Antibody Fv design against Thermogemmatispora peroxiredoxin

The target is peroxiredoxin from Thermogemmatispora: MTLTVAARLRLQENMTFLAETASGKLLPLTAAAEQGGAEEKLRPMELLPLALGACTGITVLSILRKKRLQITSYEVVVHSERAEHHPRVFTAFHVEHRIAGVALGQEVIERAIELSETKYCPVSAMLRAAAPITHSVTLLTPGEP

The starting Fv, numbered sequentially along each chain: VH: QVQLQESGPGLVKPSETLSLTCTVSGFSSSSIMMHWVRQAPGKGLEWLGVILTPDSTYYNTPFTSRLTISVDTSKNQFSLKLSSVTAADTAVYYCARLPGLDKNHWGQGTLVTVSS VL: EIVLTQSPDFQSVTPKEKVTITCRASQSVGARLHWYQQKPDQSPKLLIKHSAELLSGIPSRFSGSGSGTDFTLTINSLEAEDAATYYCQQNFFLPLTFGQGTKLEIK

Computed backbone of the complex, before any changes:
């Protein structure tokens, strides 16, 4: 079901909320284990690296495919730095692009990342107001892990 | 207040391994990325690499075969090892937090001289 | 690798004059270009982040501008204490890179 609000979260058990997105998707979110949270469920701060990696990866993939490039594998790894003292904000992100494709070159991947960062990825645009975001590219041989 | 302090031998013989540590106080080493930069006497700044998480590093291309960057979170220490050194590796070595924000911190630097 | 080329390499300037230092990147870095000041026997000190954002405590005579590939650091009324070497630095892609430096001296 689609909500008219951006999100709705309802307390379930202990420190766990069931979140519902505007499009009706469900996701349990919980506190850290030392505050009574469930170890197997996501914490709110895990959503930010995931959103950055997903938005960046989807945008870059879309740009490369519009150039008629065949991508055979693509893994986006997000690293972060956090402040020591509360509210323990993210102070840096690094987005590692591990990618393979047919006749895929370093320069075209870097151009797609630049377009994502400057024009198309709203998550990166929002997050880089709070913390720097850097990138690296590992161009893999097709079929290798 | 975060402080970074480089330490290691000031003199290293050619062909040996240069070993430095960067001790962090006022901040947990498990929650920060640490960069290493060097500066040869009278020269510019040269980025060596970064440890992104304990399991992930990125080295500048000229150093990929000689450089190891690691962290010991129990000691709050970052380490740099550079193997097979020559006189060209003589420099002031810095550890630094580098995405160029208000939280950007450099150590004081430590001079390492490579000489017989 | 993104090469940053500064101009000039060296400049001798009179106090109170305006100084302009440029940095050209070999490919776009967006606004992820930062400026450092380094005095002899000291660690670099961050002056400007993200092309134009002046850090707290840095005198307002310093300013930065630019995006993409062309960037400028300006000192609008040079003081004697501004004698130093200035570096631009990008953090869009690894490896991180610095410009070769611009040394300013006071006449």
């Amino acid at each position: 079901m689609t909500l008219t609000v951006a999100a709705r979260l309802r307390l379930q058990e202990n420190m766990t909320f069931l979140a519902e997105t505007a499009s009706g998707k469900l996701l349990p979110l919980t506190a850290a284990a030392e505050q009574g949270g469930a170890e197997e469920k996501l914490r709110p701060m895990e959503l930010l690296p995931l959103a950055l990696g997903a938005c960046t990866g989807i945008t870059v993939l879309s740009i490369l495919r519009k150039k008629r490039l065949q991508i055979t594998s693509y893994e986006v790894v997000v690293h972060s730095e956090r402040a020591e003292h509360h509210p323990r904000v993210f102070t840096a992100f690094h987005v590692e692009h591990r990618i393979a494709g047919v006749a895929l070159g370093q320069e075209v991947i870097e151009r797609a990342i630049e377009l994502s960062e400057t024009k198309y990825c709203p998550v990166s645009a929002m997050l880089r107001a709070a913390a720097p975001i850097t990138h690296s590219v590992t161009l893999l041989t097709p079929g290798e892990p | 207040q975060v402080q970074l302090q480089e330490s290691g031998p000031g003199l290293v013989k050619p062909s040996e391994t240069l070993s430095l540590t960067c001790t962090v106080s006022g901040f947990s080493s498990s929650s920060i990325m640490m960069h290493w930069v060097r500066q040869a006497p009278g020269k510019g700044l040269e980025w060596l690499g970064v440890i992104l998480t304990p399991d992930s590093t990125y080295y500048n291309t000229p150093f990929t075969s000689r450089l190891t960057i690691s962290v010991d979170t129990s000691k709050n220490q970052f380490s740099l090892k550079l193997s097979s050194v020559t006189a060209a590796d003589t420099a002031v070595y810095y550890c630094a937090r580098l995405p160029g924000l208000d939280k950007n911190h450099w150590g004081q630097g430590t001079l390492v001289t490579v000489s017989s | 690798e993104i090469v940053l080329t500064q101009s000039p390499d060296f400049q001798s300037v009179t106090p109170k004059e305006k100084v302009t230092i440029t940095c050209r990147a070999s490919q776009s870095v967006g606004a992820r270009l930062h400026w450092y000041q380094q005095k002899p026997d000291q660690s670099p000190k961050l002056l400007i982040k993200h092309s134009a954002e002046l850090l707290s405590g840095i005198p307002s005579r310093f300013s930065g501008s630019g995006s993409g590939t062309d960037f400028t650091l300006t000192i609008n009324s040079l003081e004697a204490e501004d004698a130093a070497t200035y570096y631009c630095q990008q953090n869009f892609f690894l490896p991180l890179t610095f410009g070769q430096g611009t040394k300013l001296e006071i006449k």

Nothing here has been measured in an assay; the structures and all effects on binding are a model's predictions.

1. What happens with VH R97->H / VL S28->D, in CDR-H3 and CDR-L1? Result: the design ranks about the same, and the start remains the current lead. The VH R97 salt bridge to target E81 becomes a hydrogen bond with packing. VL D28 loses serine's hydrogen bond to target E114, but VL Q27 and VL F93 pick up contacts there, which may compensate.

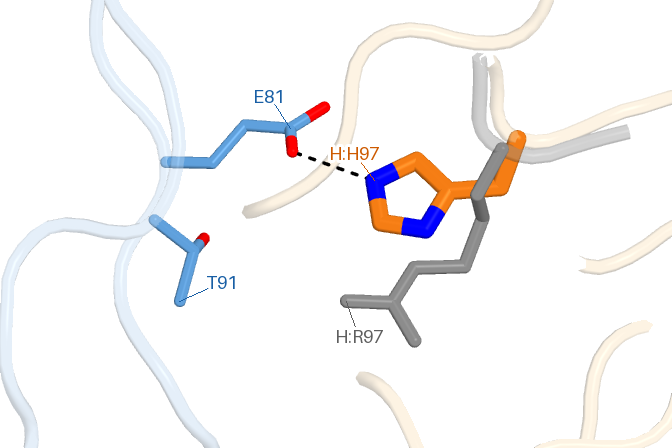
VH R97->H beside target E81 and T91, with the old side chain gray, the new one orange and target residues blue. Here and below, any dashes link polar atoms that lie close in one sampled model; the text counts only contacts that most of the models share.

2. How does VL F93->S, in CDR-L3, fare? Result: it ranks far worse and is dropped. Phenylalanine lies against target E110 and I113 on a helix and H135 on a strand. With serine the model cannot settle on a reliable pose, so the new contacts are unknown. Loss of the large nonpolar ring is the likely cause.

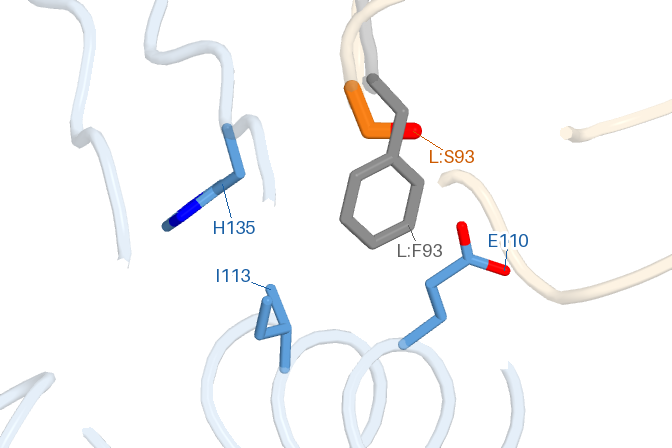
VL F93->S with target E110, I113 and H135.

3. What of VH M33->F / VH P99->I, in CDR-H1 and CDR-H3? Result: the pair is predicted to improve binding and becomes the current lead. VH F33 keeps methionine's contacts with target H79 and S80 and its backbone hydrogen bond to E81, adding packing against E81 and H94. VH I99 extends from target P132 to A92 and T134, although VL F92 stops packing against target H135. Fuller coverage of the strands plausibly helps, but neither mutation can be credited alone.

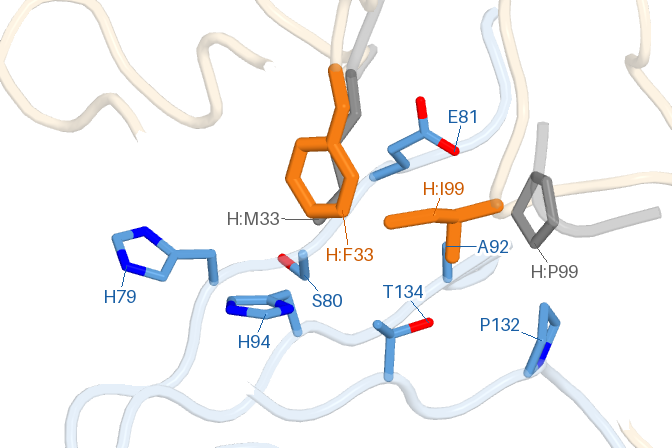
VH M33->F / VH P99->I with target H79, S80, E81, A92, H94, P132 and T134.

4. What does VL R32->K, an exchange of positive residues in CDR-L1, do? Result: it comes out ahead in the prediction and is carried forward. Arginine rests against target P132 and I133, whereas lysine forms a salt bridge with target E117. Both hydrogen-bond to the target I133 backbone, and VL F92 now regains its packing on target H135. The slimmer lysine may fit more neatly between the acidic helix and the strand.

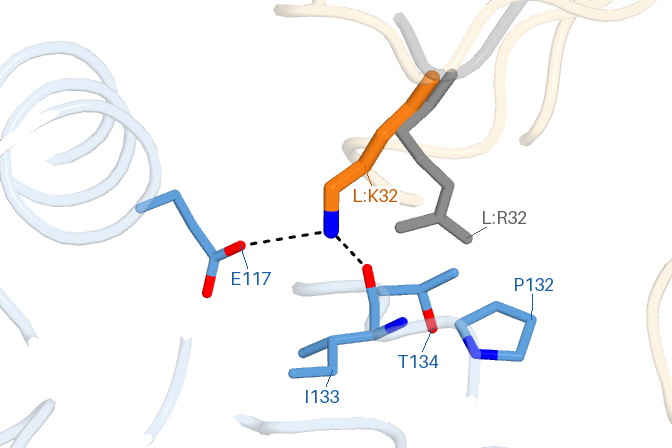
VL R32->K with target E117, P132, I133 and T134.

5. Suppose glutamine enters CDR-H1 and CDR-L3, as VH S31->Q / VL L94->Q? Result: the design ranks far worse, and the current lead stands. VH Q31 keeps serine's hydrogen bonds with target R82 and R88. VL Q94 retains the backbone pairing with target H135 and gains a hydrogen bond to target H94, but loses leucine's packing on S136. A polar group may suit this patch poorly, though the paired mutations leave that unproven.

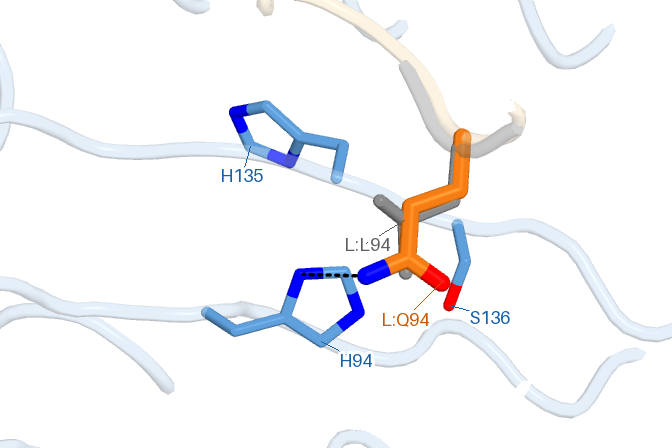
VL L94->Q with target H94, H135 and S136.

6. And arginine in CDR-H3 and CDR-L1, as VH G100->R / VL K32->R? Result: this is predicted to impair binding and is set aside. VH R100 packs against target T91, which glycine only grazes. VL R32 keeps the hydrogen bond to the target I133 backbone but trades the E117 salt bridge for contact with P132. That reverses round 4 and probably accounts for at least part of the decline.

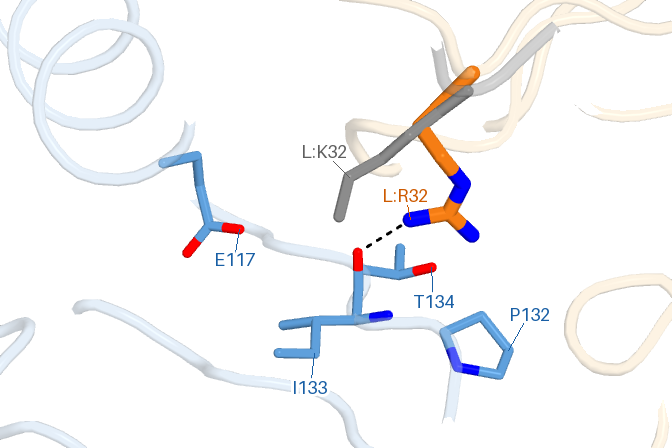
VL K32->R with target E117, P132, I133 and T134.

7. Where does VH L52->V / VL S28->T leave the design? Result: it comes out behind in the prediction, and neither mutation stays. In CDR-H2, the shorter valine still touches target H79 but no longer reaches target H94, while VH Y58 shifts from target S136 to H94. VL T28 lies against target E114 without serine's hydrogen bond. Either loss could matter.

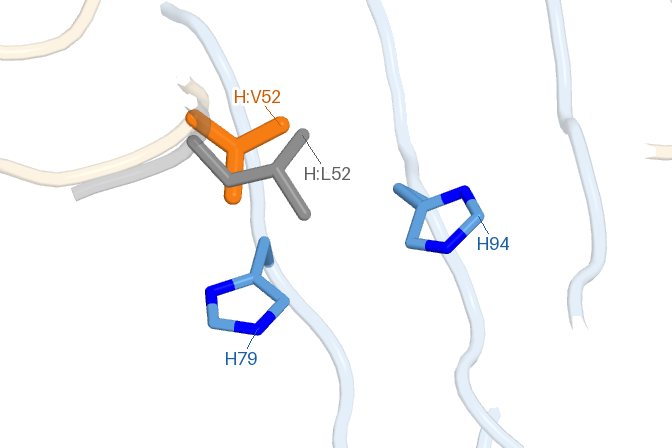
VH L52->V with target H79 and H94.

8. What follows from changing neighbours in CDR-L3, VL F93->M / VL L94->K? Result: the pair falls far behind in the prediction and is discarded. Methionine keeps the ring's target partners and adds S136. Lysine hydrogen-bonds to target H94 and T134 but gives up leucine's contact with S136. As in round 5, a polar residue at VL 94 accompanies a large drop, perhaps because its new hydrogen bonds do not repay the cost of shedding water. Losing the aromatic ring may also contribute.

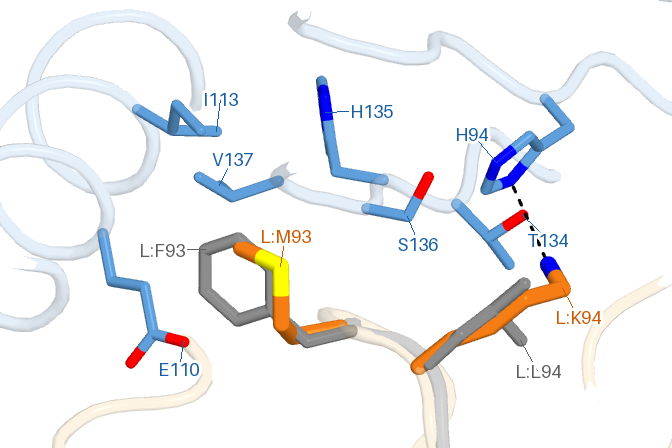
VL F93->M / VL L94->K with target H94, E110, I113, T134, H135 and S136.

9. How about VH F27->N / VL F92->Y, in CDR-H1 and CDR-L3? Result: this ranks far worse, leaving the current lead in place. Beforehand, VH F27 rests on target A83 and E84, and VL F92 lies against target E114, E117 and H135 while pairing with the H135 backbone. The variant has no dependable modelled pose, so its contacts cannot tell us which mutation is responsible.

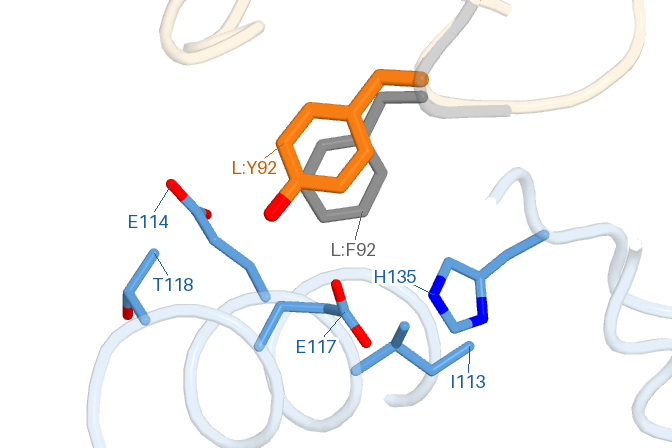
VL F92->Y with target I113, E114, E117, T118 and H135.

10. What if that tyrosine has a different partner, in VL N91->M / VL F92->Y? Result: the model predicts impaired binding, and the pair is dropped. Methionine touches target T134, as asparagine does. Tyrosine keeps target E117 and H135, but both it and VL S28 lose their packing on target E114. The added hydroxyl may disturb the fit against the helix, although its effect is not isolated.

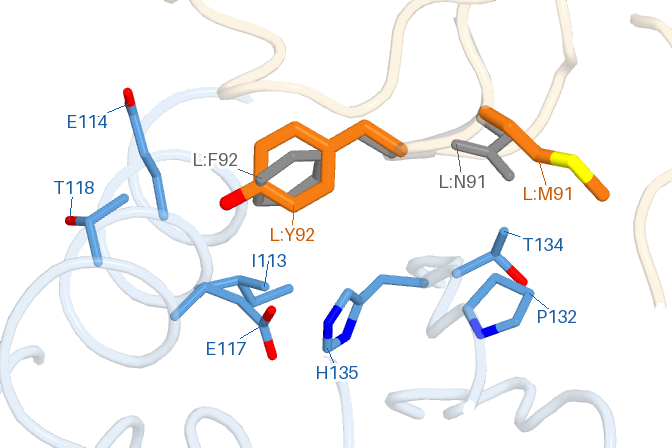
VL N91->M / VL F92->Y with target E114, E117, T134 and H135.

11. What does serine do in CDR-H2 and CDR-L3, as VH T53->S / VL N91->S? Result: the design ranks better and becomes the current lead. VH 53 only brushes target H79 before and after, and VL S91 exchanges packing on target T134 for glancing contact with I133 and T134. The gains lie elsewhere: VH S56 hydrogen-bonds to target H79, VH I32 meets target E81, and VL K32 packs against target E117. Smaller side chains may let their neighbours settle, but the share of each mutation is unknown.

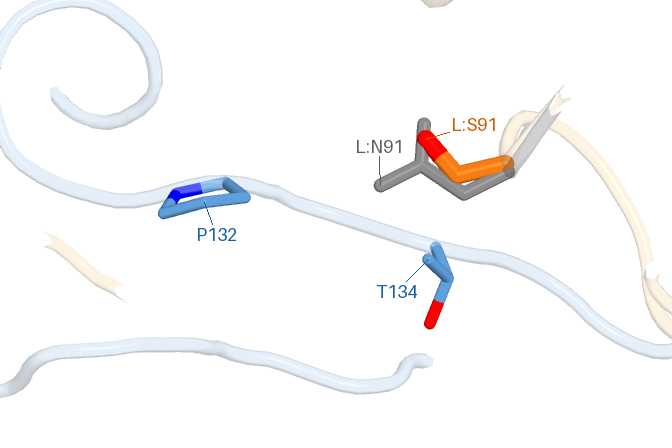
VL N91->S with target P132 and T134.

12. How does a positive charge in CDR-H3, VH L101->K, affect things? Result: the prediction is essentially level, so leucine stays. Both side chains lie against target T91, and the lysine variant adds a backbone-to-backbone hydrogen bond with it. An extra modelled bond need not bring a net gain.

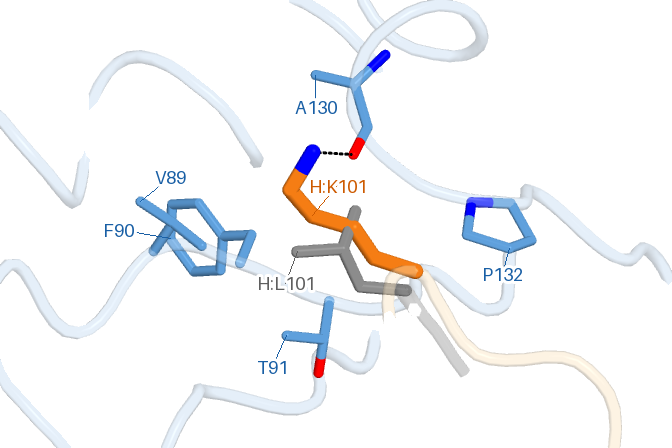
VH L101->K with target V89, F90, T91, A130 and P132.

13. What comes of VH S31->I / VL F93->M? Result: it ranks worse and is not kept. VH I31 loses the backbone pairing with target R82 and finds no stable contact instead. Hydrogen bonds from VH F33 to target E81 and from VH S56 to target H79 also disappear. VL M93 again touches target E110, I113, H135 and S136. The disturbed VH contacts offer one explanation, and replacing a rigid ring with a flexible chain offers another.

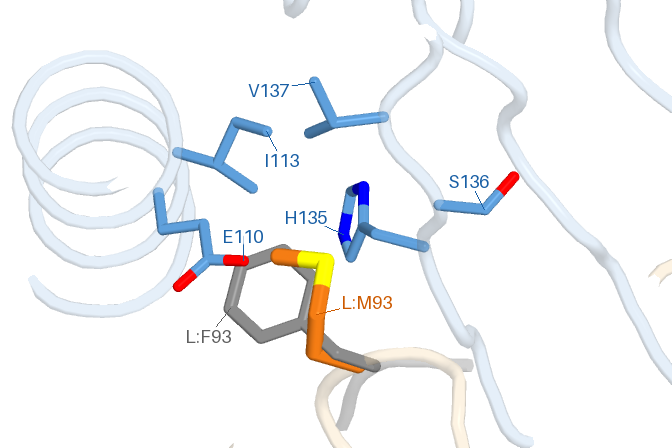
VL F93->M with target E110, I113, H135, S136 and V137.

14. What is the effect of an added methyl group in CDR-H1, VH S28->T? Result: the ranking hardly moves, and the current lead is retained. Threonine preserves the backbone hydrogen bond to target E84 and adds one from its side chain. On this target loop, the new bond may simply replace one with water.

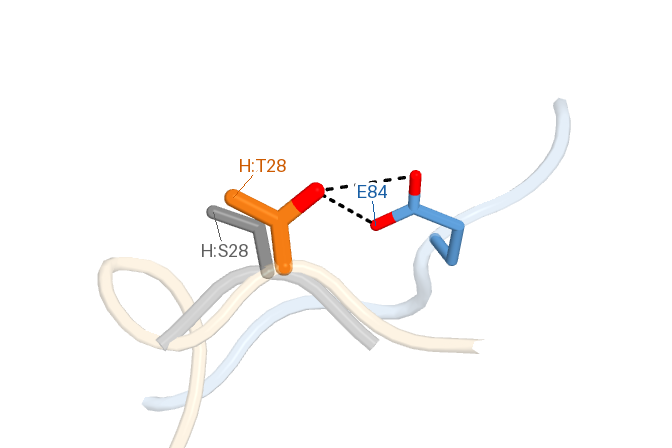
VH S28->T with target E84.

15. And VH P54->D / VH L101->K, in CDR-H2 and CDR-H3? Result: the pair comes out about even and is not adopted. Aspartate hydrogen-bonds to target H79, where proline has no lasting contact, but VH S56 loses its own bond to that histidine. Lysine gains hydrogen bonds with the backbone of target T91 and A130. The exchange at target H79 may cancel out; the contacts do not explain why the other additions bring no benefit.

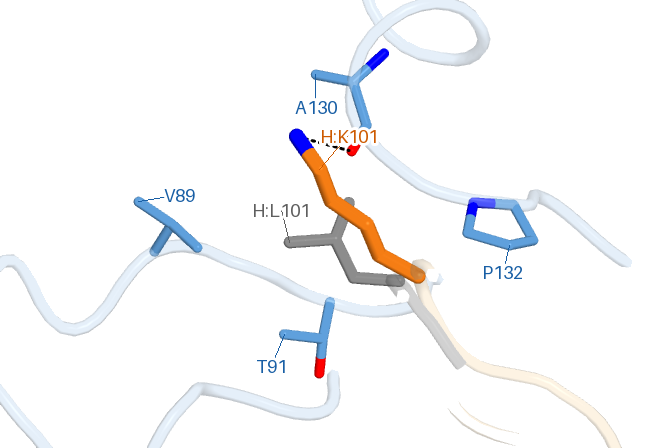
VH L101->K with target V89, T91, A130 and P132.

16. How do VL K32->R / VL F92->Y behave together? Result: they are predicted to impair binding, so both are left out. Arginine keeps the salt bridge with target E117 this time, but presses against target R128, a like charge. Tyrosine loses phenylalanine's packing on target I113 and E114, and VL S28 again stops packing on target E114. Repulsion and a poorer fit on the helix are both plausible costs.

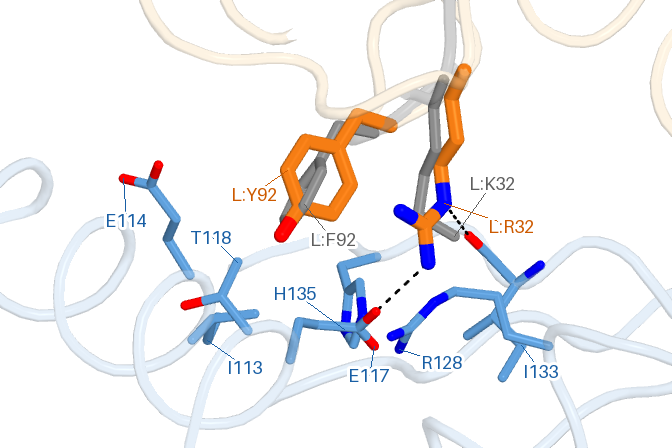
VL K32->R / VL F92->Y with target I113, E114, E117, R128, I133 and H135.

17. What about beta-branched side chains, VH L101->V / VL L94->I? Result: the design comes out behind in the prediction, and both leucines stay. Valine maintains contact with target T91. Isoleucine keeps target H94 and the backbone pairing with H135 but loses S136, as glutamine and lysine do at this position. VH Y58 gains contacts with target E96. Shape may therefore matter at VL 94 as well as hydrophobicity, though valine could share the cost.

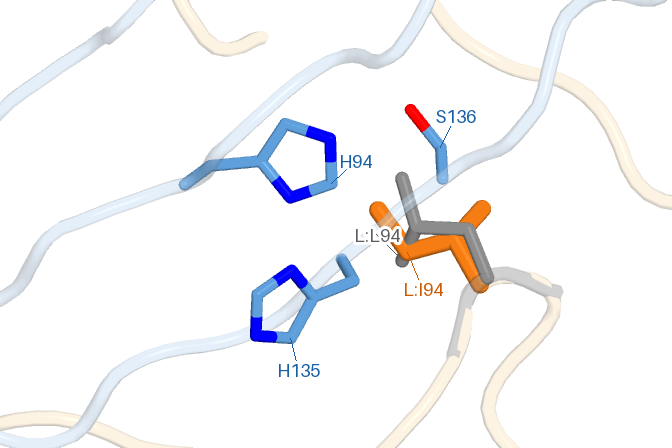
VL L94->I with target H94, H135 and S136.

The best design overall is the lead from round 11, which ranks far better than the start and has a confidently predicted interface. It carries VH M33->F / VH T53->S / VH P99->I / VL R32->K / VL N91->S.

Its sequence: VH: QVQLQESGPGLVKPSETLSLTCTVSGFSSSSIFMHWVRQAPGKGLEWLGVILSPDSTYYNTPFTSRLTISVDTSKNQFSLKLSSVTAADTAVYYCARLIGLDKNHWGQGTLVTVSS VL: EIVLTQSPDFQSVTPKEKVTITCRASQSVGAKLHWYQQKPDQSPKLLIKHSAELLSGIPSRFSGSGSGTDFTLTINSLEAEDAATYYCQQSFFLPLTFGQGTKLEIK

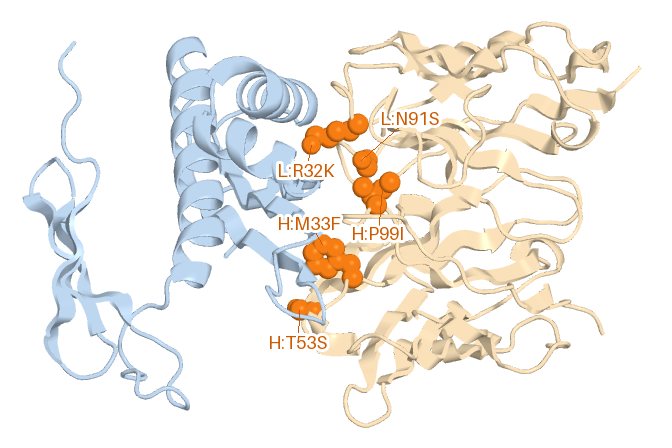
The final complex, with the target pale blue, the binder pale orange and side chains that differ from the start as orange spheres.

What, then, does this target want from a binder? The predictions favor a nonpolar CDR-L3, with phenylalanines at VL 92 and VL 93 against the target helix bearing E110 to E117, and leucine at VL 94 across target H94 and S136. The backbones of VL 92 and VL 94 pair with target H135. Polar partners serve the acidic helix: VL Q27 for target E110, VL S28 for E114 and, most clearly, lysine at VL 32 for E117.

On VH, the predictions favor F33 and I99, tested together, over the target strands. The best design also keeps VH L52 against target H79 and H94, VH R97 paired with target E81, and the VH S31 backbone bonded to target R82. Small serines at VH 53 and VL 91 are favored as a pair.

The clearest things to avoid are serine at VL 93 and arginine at VL 32. Paired mutations also argue, less directly, against polar or beta-branched residues at VL 94, tyrosine at VL 92 and methionine at VL 93. Extra hydrogen bonds from VH 28, VH 54 or VH 101 bring no predicted advantage, so preserving the nonpolar fit and backbone pairing comes first.